Redesigning a nanobody against a galactitol-specific IIB component

The surface this nanobody covers runs from a threonine-rich loop, along a strand, to one face of a helix. It belongs to the galactitol-specific IIB component of a Bacillota PTS system. All structures and binding outcomes here are computed predictions, and none has been measured.

Target sequence: MGKVKIMCVCGTGIATSTVVHNGVANMCKKNNIEYEIIQCKSLEVKSKLNTFSPDLIVSTTTISTTTTIPIISGIAFLSGVGLEKVEEQIITALKQTLGVI

Starting nanobody: QVQLVESGGGLVQAGDSLTLSCAASGRTSDIETVGWFRQHPGKEREFVASIRWSGGSTYYADSVKGRFTISRDDVKNMVYLQMNSLKPEDTAVYYCAAARYYTATGSAKYYSYWGQGTQVTVSS

The two are predicted to dock like this:
Amino acid sequence: MGKVKIMCVCGTGIATSTVVHNGVANMCKKNNIEYEIIQCKSLEVKSKLNTFSPDLIVSTTTISTTTTIPIISGIAFLSGVGLEKVEEQIITALKQTLGVI
Amino acid sequence: QVQLVESGGGLVQAGDSLTLSCAASGRTSDIETVGWFRQHPGKEREFVASIRWSGGSTYYADSVKGRFTISRDDVKNMVYLQMNSLKPEDTAVYYCAAARYYTATGSAKYYSYWGQGTQVTVSS
Repeated sequence: MGKVKIMCVCGTGIATSTVVHNGVANMCKKNNIEYEIIQCKSLEVKSKLNTFSPDLIVSTTTISTTTTIPIISGIAFLSGVGLEKVEEQIITALKQTLGVI
Repeated sequence: QVQLVESGGGLVQAGDSLTLSCAASGRTSDIETVGWFRQHPGKEREFVASIRWSGGSTYYADSVKGRFTISRDDVKNMVYLQMNSLKPEDTAVYYCAAARYYTATGSAKYYSYWGQGTQVTVSS
């Protein structure tokens, strides 16, 4: 099955990580995209890029590691501002990964 | 929603310099990354350079590092590709493209908006 792999990078807050995780998951479900999501701290990014091999990064913090993986800001999930734009960005990136657009 | 128009292509001799321009219009708030791609005759498009719309981080294909420079003018919504020390191998149609998210280097598949292309021909 064509399952996308998404890495959510957040700071130290568990509630923050849950909000972003659930927001991304809901967008995937709404768009009938099969997904696997992991949560990761900024310090774990380099290691997790190697072991998880994500198709997309959604981050609320700055990512200093160089990567070819697309990066989208997840701040809108926390602020509630710009959720439509972030959904367009996420779904576009996932569909481009899947080759359906 | 986003229109991209390339200009500045032409016929030059090896060793010459040339500047390509890309004018962006329409819903430019959609743009997070602008890239230049090129297509040699009978080949697939290949990545040349990219620039992040905010912050200006740049990336280059190995074949053009040190010779090409990508830059932008955010007041005019323009992106430029300065091409120095041109070689016959640089002969191609050059395309400006834009992505809705940050992609440092990459496959053309991540770019949602494309220009019409501008021909660059470098004679020996």

Residues are numbered sequentially along each chain, without an antibody numbering scheme. Each round mutates the parent sequence, meaning the best nanobody so far, and is compared with it. At the start, the binder's CDR3 loop makes most of the contacts, while Glu32 in its CDR1 forms a salt bridge with target Lys85.

1. Problem: What does Tyr101Phe + Tyr102Trp do in CDR3? Solution: It scores above the starting design and becomes the parent sequence. Phe101 still lies against target Pro70, Ile72 and Ala93, a nonpolar patch that plausibly suits a plain ring, but gives up tyrosine's hydrogen bond to target Gln96. Trp102 keeps both the packing and the backbone pairing with target Ile71. Binder Tyr110 also gains contact with target Gln96 and a hydrogen bond to Thr97. Neither mutation can be credited alone.

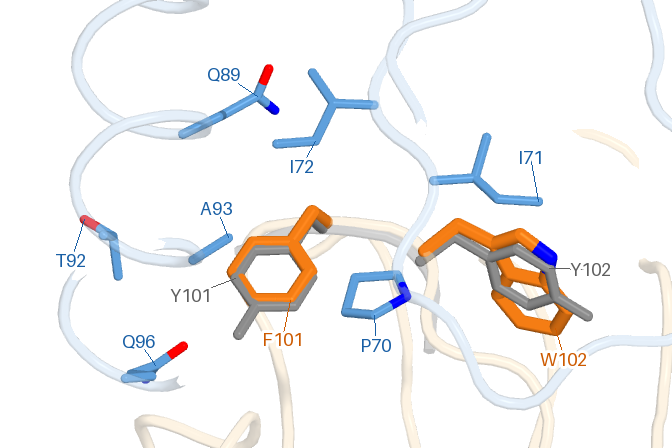
Tyr101Phe + Tyr102Trp beside target Pro70, Ile71, Ile72 and Ala93, with old side chains gray, new ones orange and target residues blue. Only one of the repeated predictions is pictured each time, with dashes for its possible hydrogen bonds; the description keeps to bonds found in a majority of the models.

2. Problem: How does Tyr59Asn + Phe101Leu fare? Solution: It scores far below the parent sequence, and no reliable complex is predicted. Tyr59, in CDR2, rests on target Thr66, and Phe101 covers the nonpolar patch. Both replacements are smaller and lack a ring, so lost packing at either site is a possible cause.

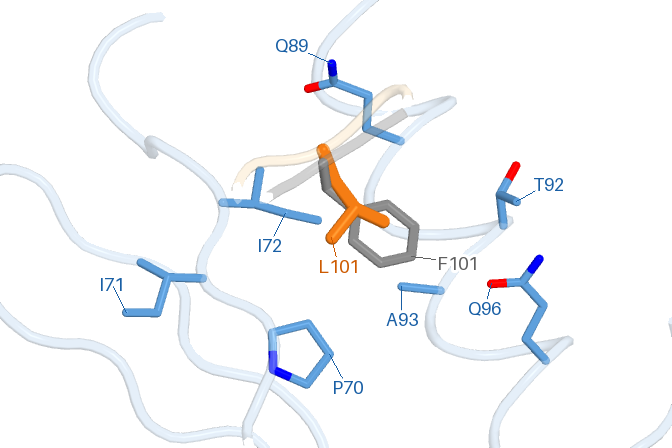
Phe101Leu near target Pro70, Ile72 and Ala93.

3. Problem: What follows from Phe101Arg + Tyr110His? Solution: The pair falls far below the parent sequence, with no dependable binding pose. Arginine would bring a charge to the nonpolar patch, and histidine would offer less surface where Tyr110 meets target Pro70 and Gln96. Either could be responsible.

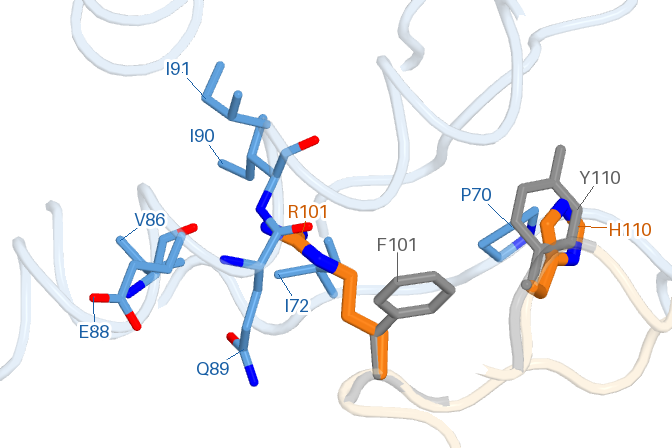
Phe101Arg + Tyr110His, laid onto the parent's pose, near target Pro70, Ile72 and Gln89.

4. Problem: What is the effect of Arg100Gln in CDR3? Solution: It scores about level with the parent sequence, which stays in place. Arginine's salt bridge with target Glu88 becomes a neutral hydrogen bond, and the binder's backbone still bonds to target Gln89. A positive charge appears dispensable here.

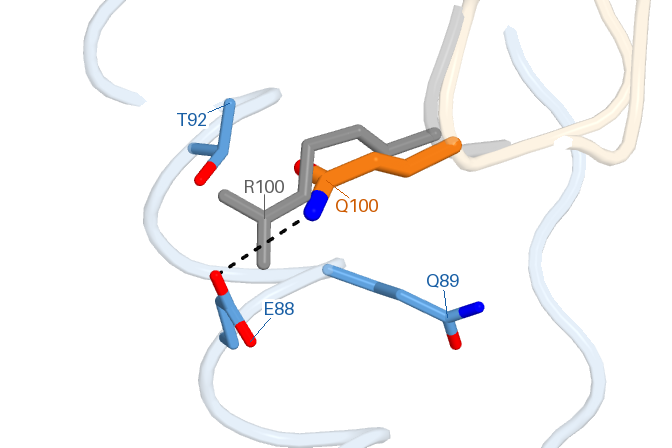
Arg100Gln beside target Glu88, Gln89 and Thr92.

5. Problem: How does Lys109Phe in CDR3 compare? Solution: It lands far below the parent sequence, and its placement on the target is uncertain. Lys109 bonds to target Gln96 through its backbone, which phenylalanine could also supply, so the contacts do not explain the drop. A bulky ring might disturb the loop.

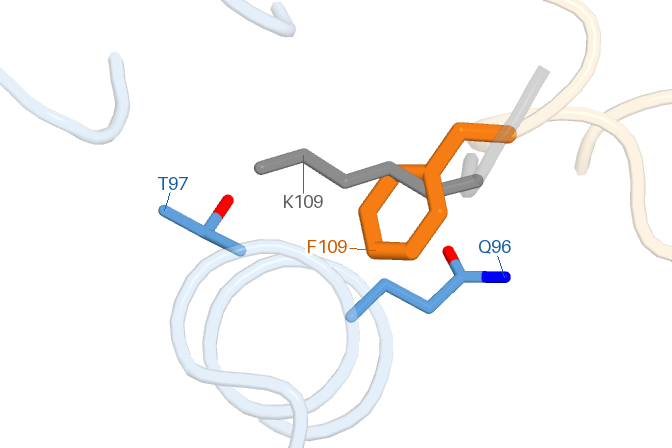
Lys109Phe near target Gln96 and Thr97.

6. Problem: What happens with Trp102Phe + Tyr110Ile? Solution: This variant scores far below the parent sequence and yields no trustworthy pose. Phenylalanine is smaller than the tryptophan lying on target Ile71. Isoleucine lacks both the ring that meets target Pro70 and the hydroxyl that can bond to Thr97. The two effects cannot be separated.

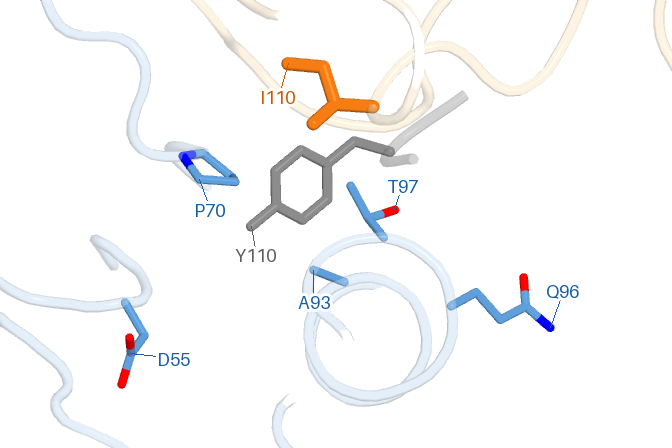
Tyr110Ile near target Pro70, Gln96 and Thr97.

7. Problem: Where does Thr105Val + Tyr110Arg place? Solution: It scores far below the parent sequence, without a reliable docked structure. Thr105, in CDR3, only grazes target Thr67 and Thr68, and valine is similar in size. Replacing the well-packed Tyr110 ring with a flexible, charged chain seems the likelier cause, though it is not tested alone.

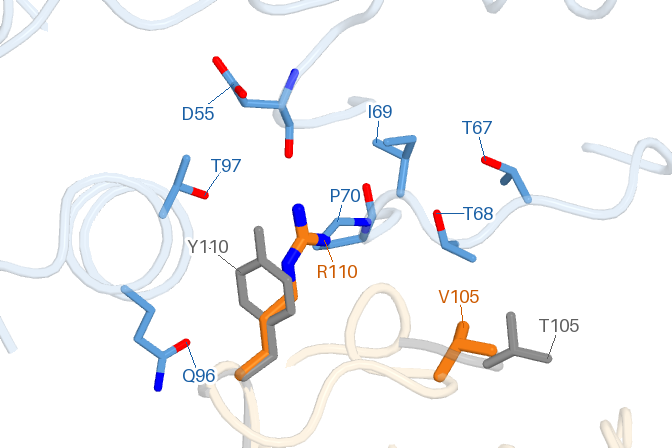
Thr105Val + Tyr110Arg, laid onto the parent's pose, near target Thr67, Thr68, Pro70 and Gln96.

8. Problem: What does Tyr59His do? Solution: The score is below that of the parent sequence. Tyrosine leans on target Thr66, whereas histidine makes no lasting contact with the target. The smaller ring probably cannot reach as well across the gap from CDR2.

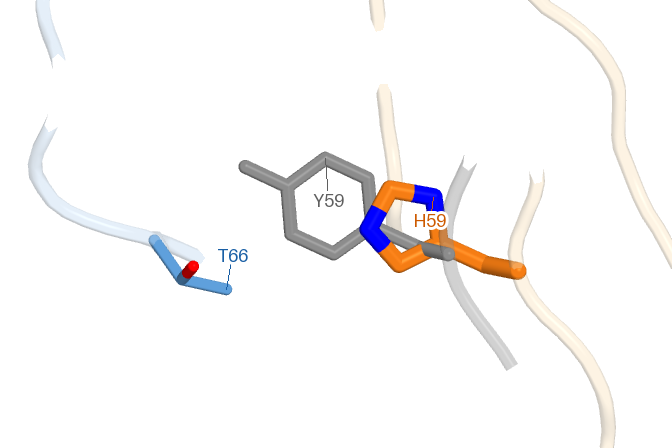
Tyr59His beside target Thr66.

9. Problem: How does Ala104Gln + Thr105Leu in CDR3 fare? Solution: It scores far above the parent sequence and takes its place. The old residues hardly reach the target's threonine loop. Gln104 now packs against target Thr66 and hydrogen-bonds to the backbone of Thr67, while Leu105 lies on target Thr66 and Thr68 and pairs backbone to backbone with Thr67. Threonines offer methyl groups for packing, and a loop can expose backbone for bonding, which may explain why this pair suits it. The gain comes despite binder Tyr110 losing its contacts with target Gln96 and Thr97.

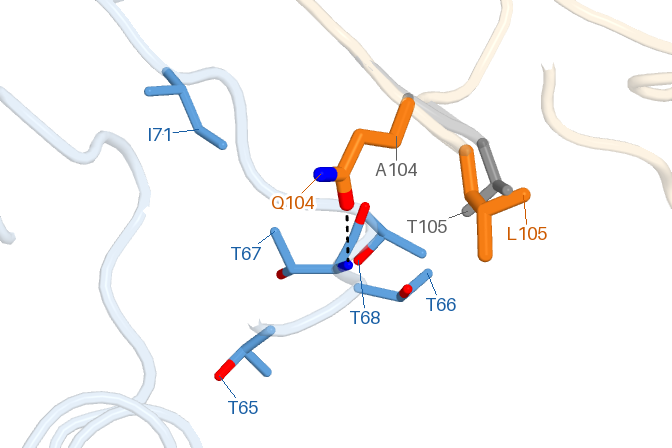
Ala104Gln + Thr105Leu along target Thr65, Thr66, Thr67 and Thr68.

10. Problem: What is the result of Leu105Asp? Solution: It drops far below the parent sequence. Aspartate still touches target Thr68 but loses the packing on Thr66 and the backbone bond with Thr67. Binder Tyr59 also leaves target Thr66. New contacts appear from binder Arg27, Lys109 and Tyr110 to target Glu88, Thr97 and Gln96, respectively, but do not compensate. A short, charged side chain seems unable to hold the threonine loop as leucine does.

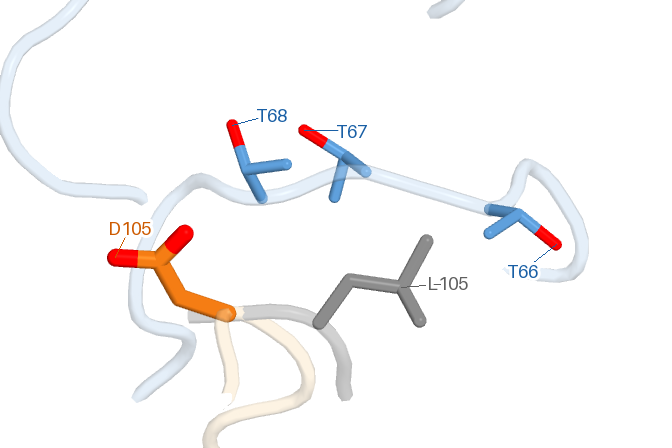
Leu105Asp beside target Thr66, Thr67 and Thr68.

11. Problem: How does Tyr110Phe + Ser112Gly in CDR3 compare? Solution: Together they score far below the parent sequence. Phe110 keeps contact with target Pro70 and adds Gln96, but glycine loses serine's hydrogen bond to that glutamine. Binder Leu105 also loses its backbone bond with target Thr67. Glycine may loosen the loop, although this round alone cannot assign the cause.

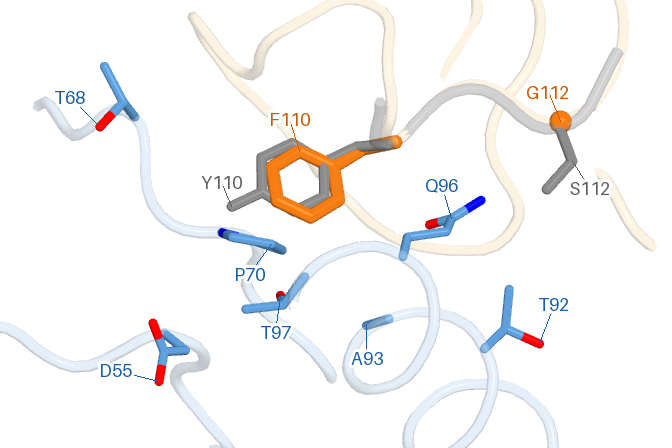
Tyr110Phe + Ser112Gly near target Pro70, Gln96 and Thr97.

12. Problem: What comes of Phe101Asn + Lys109Arg? Solution: The variant sits far below the parent sequence, and no convincing complex emerges. In the parent, Phe101 now spans target Pro70, Ile72, Thr92, Ala93 and Gln96, an area that a small polar asparagine is unlikely to cover. Arginine preserves the charge of Lys109 and looks milder, but its effect is not isolated.

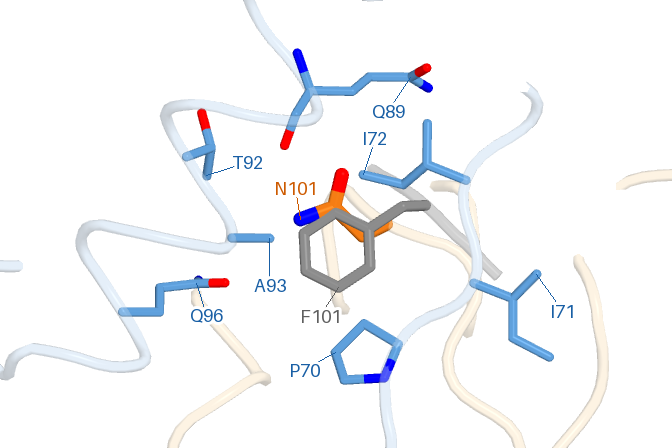
Phe101Asn near target Pro70, Ile72, Thr92, Ala93 and Gln96.

13. Problem: What does Phe101Tyr + Gln104Ala do? Solution: It scores far below the parent sequence. Tyr101 recovers the hydrogen bond to target Gln96 but no longer packs on it or on Thr92. Ala104 loses glutamine's contact with target Thr66 and its bond to Thr67, and binder Leu105 loses its own backbone bond there. The restored hydrogen bond apparently cannot offset these losses.

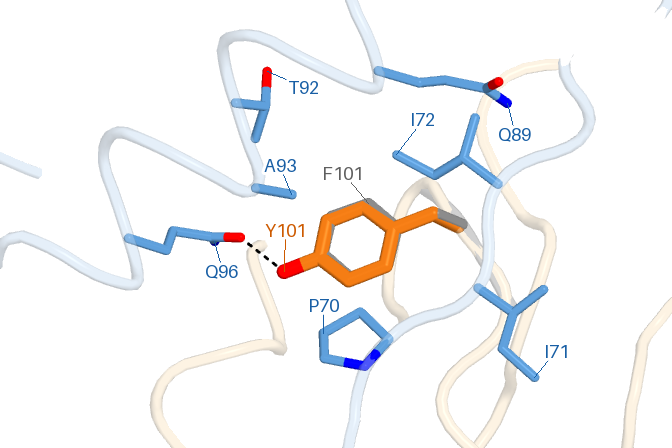
Phe101Tyr near target Pro70, Ile72, Thr92 and Gln96.

14. Problem: How does Tyr110Phe fare alone? Solution: It scores above the parent sequence and is carried forward. Tyr110 in this parent touches only target Pro70 and makes no hydrogen bond to the target, whereas Phe110 also packs against Gln96. Removing the hydroxyl may let the ring settle closer. Round 11 used the same parent, so its drop points to Ser112Gly, at least alongside Phe110.

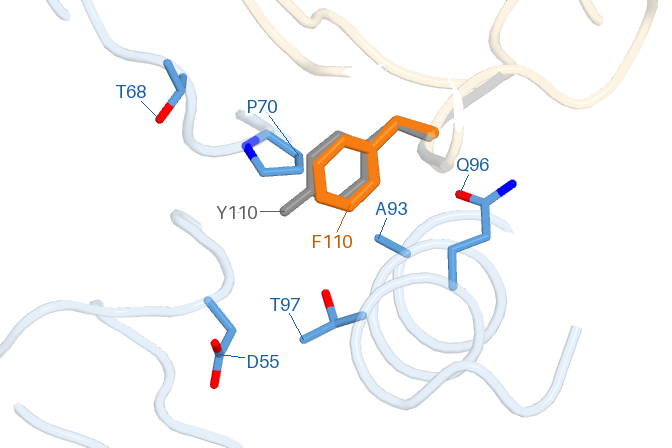
Tyr110Phe near target Pro70 and Gln96.

15. Problem: What follows from Arg27Gly + Arg100Ile? Solution: The pair scores above the parent sequence and replaces it. Arg100 in this parent offers only its backbone bond to target Gln89. Ile100 keeps that bond and packs against target Glu88, Gln89 and Thr92, presumably using the nonpolar parts of those helix side chains. Position 27, in CDR1, has no stable target contact before or after. The contacts suggest isoleucine as the source of the gain, but glycine may contribute.

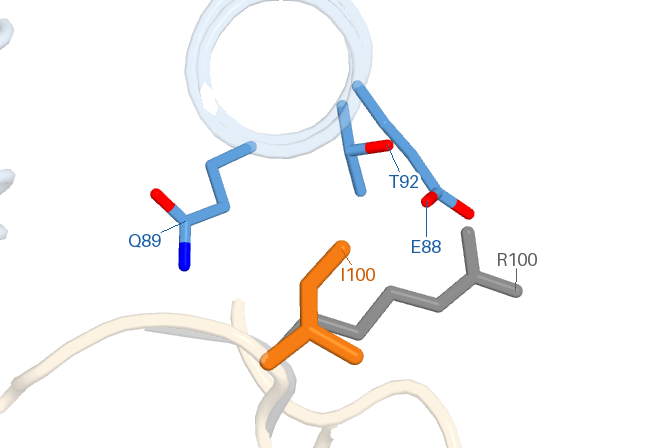
Arg100Ile beside target Glu88, Gln89 and Thr92.

16. Problem: Where does Gln104Ala + Phe110Tyr place? Solution: It scores below the parent sequence, which is retained. Alanine gives up glutamine's packing on target Thr66 and its bonds to the backbone of Thr65 and Thr67, while Tyr110 loses contact with target Gln96. As in round 13, binder Leu105 loses its backbone bond with target Thr67, suggesting that Gln104 helps position its neighbour. Both mutations may add to the drop.

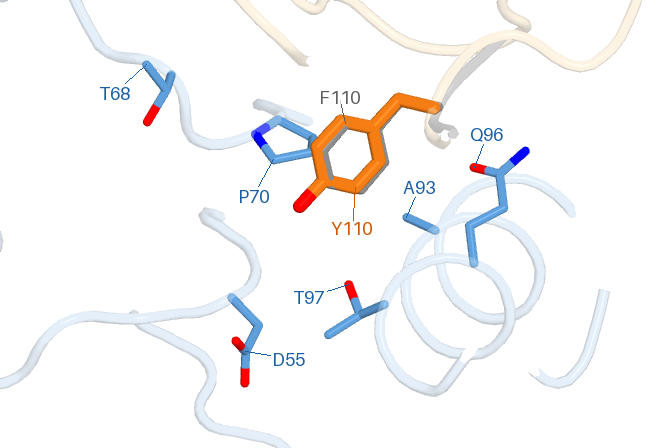
Phe110Tyr near target Pro70 and Gln96.

The best design comes from round 15 and carries Arg27Gly + Arg100Ile + Tyr101Phe + Tyr102Trp + Ala104Gln + Thr105Leu + Tyr110Phe. It scores far above the start, and its interface is predicted with confidence.

Final nanobody: QVQLVESGGGLVQAGDSLTLSCAASGGTSDIETVGWFRQHPGKEREFVASIRWSGGSTYYADSVKGRFTISRDDVKNMVYLQMNSLKPEDTAVYYCAAAIFWTQLGSAKFYSYWGQGTQVTVSS

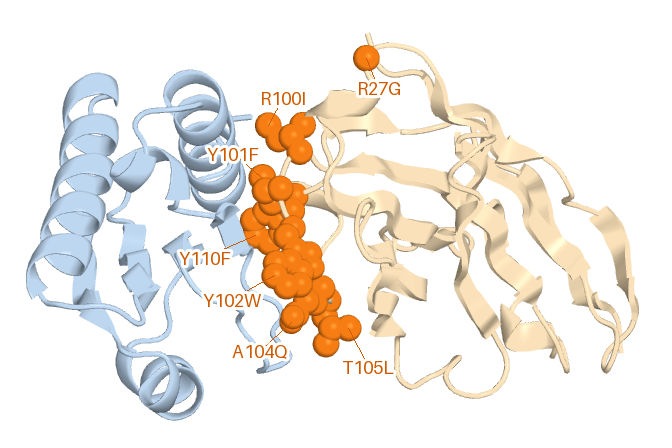
The whole final complex, with the target pale blue, the binder pale orange and side chains that differ from the start as orange spheres.

Against this target, the predictions favor a CDR3 that combines nonpolar packing with backbone hydrogen bonds. At the centre, they favor phenylalanines at binder positions 101 and 110, over target Pro70 and the adjoining helix, with Trp102 paired to the strand at target Ile71. The target's threonine loop is best served by a long polar side chain at binder 104 and a nonpolar one at 105, as in Gln104 and Leu105, supported by Tyr59. Along the target helix, binder position 100 needs no charge and accommodates isoleucine, Lys109 and Ser112 bond to target Gln96, and binder Glu32 keeps its salt bridge with target Lys85, though it is never varied.

The predictions disfavor histidine at binder 59, aspartate at 105, phenylalanine at 109 and glycine at 112. Variants with alanine restored at 104, a nonaromatic residue at 101, or histidine, isoleucine or arginine at 110 also score below their parents, although each of these changes is tested only alongside another mutation.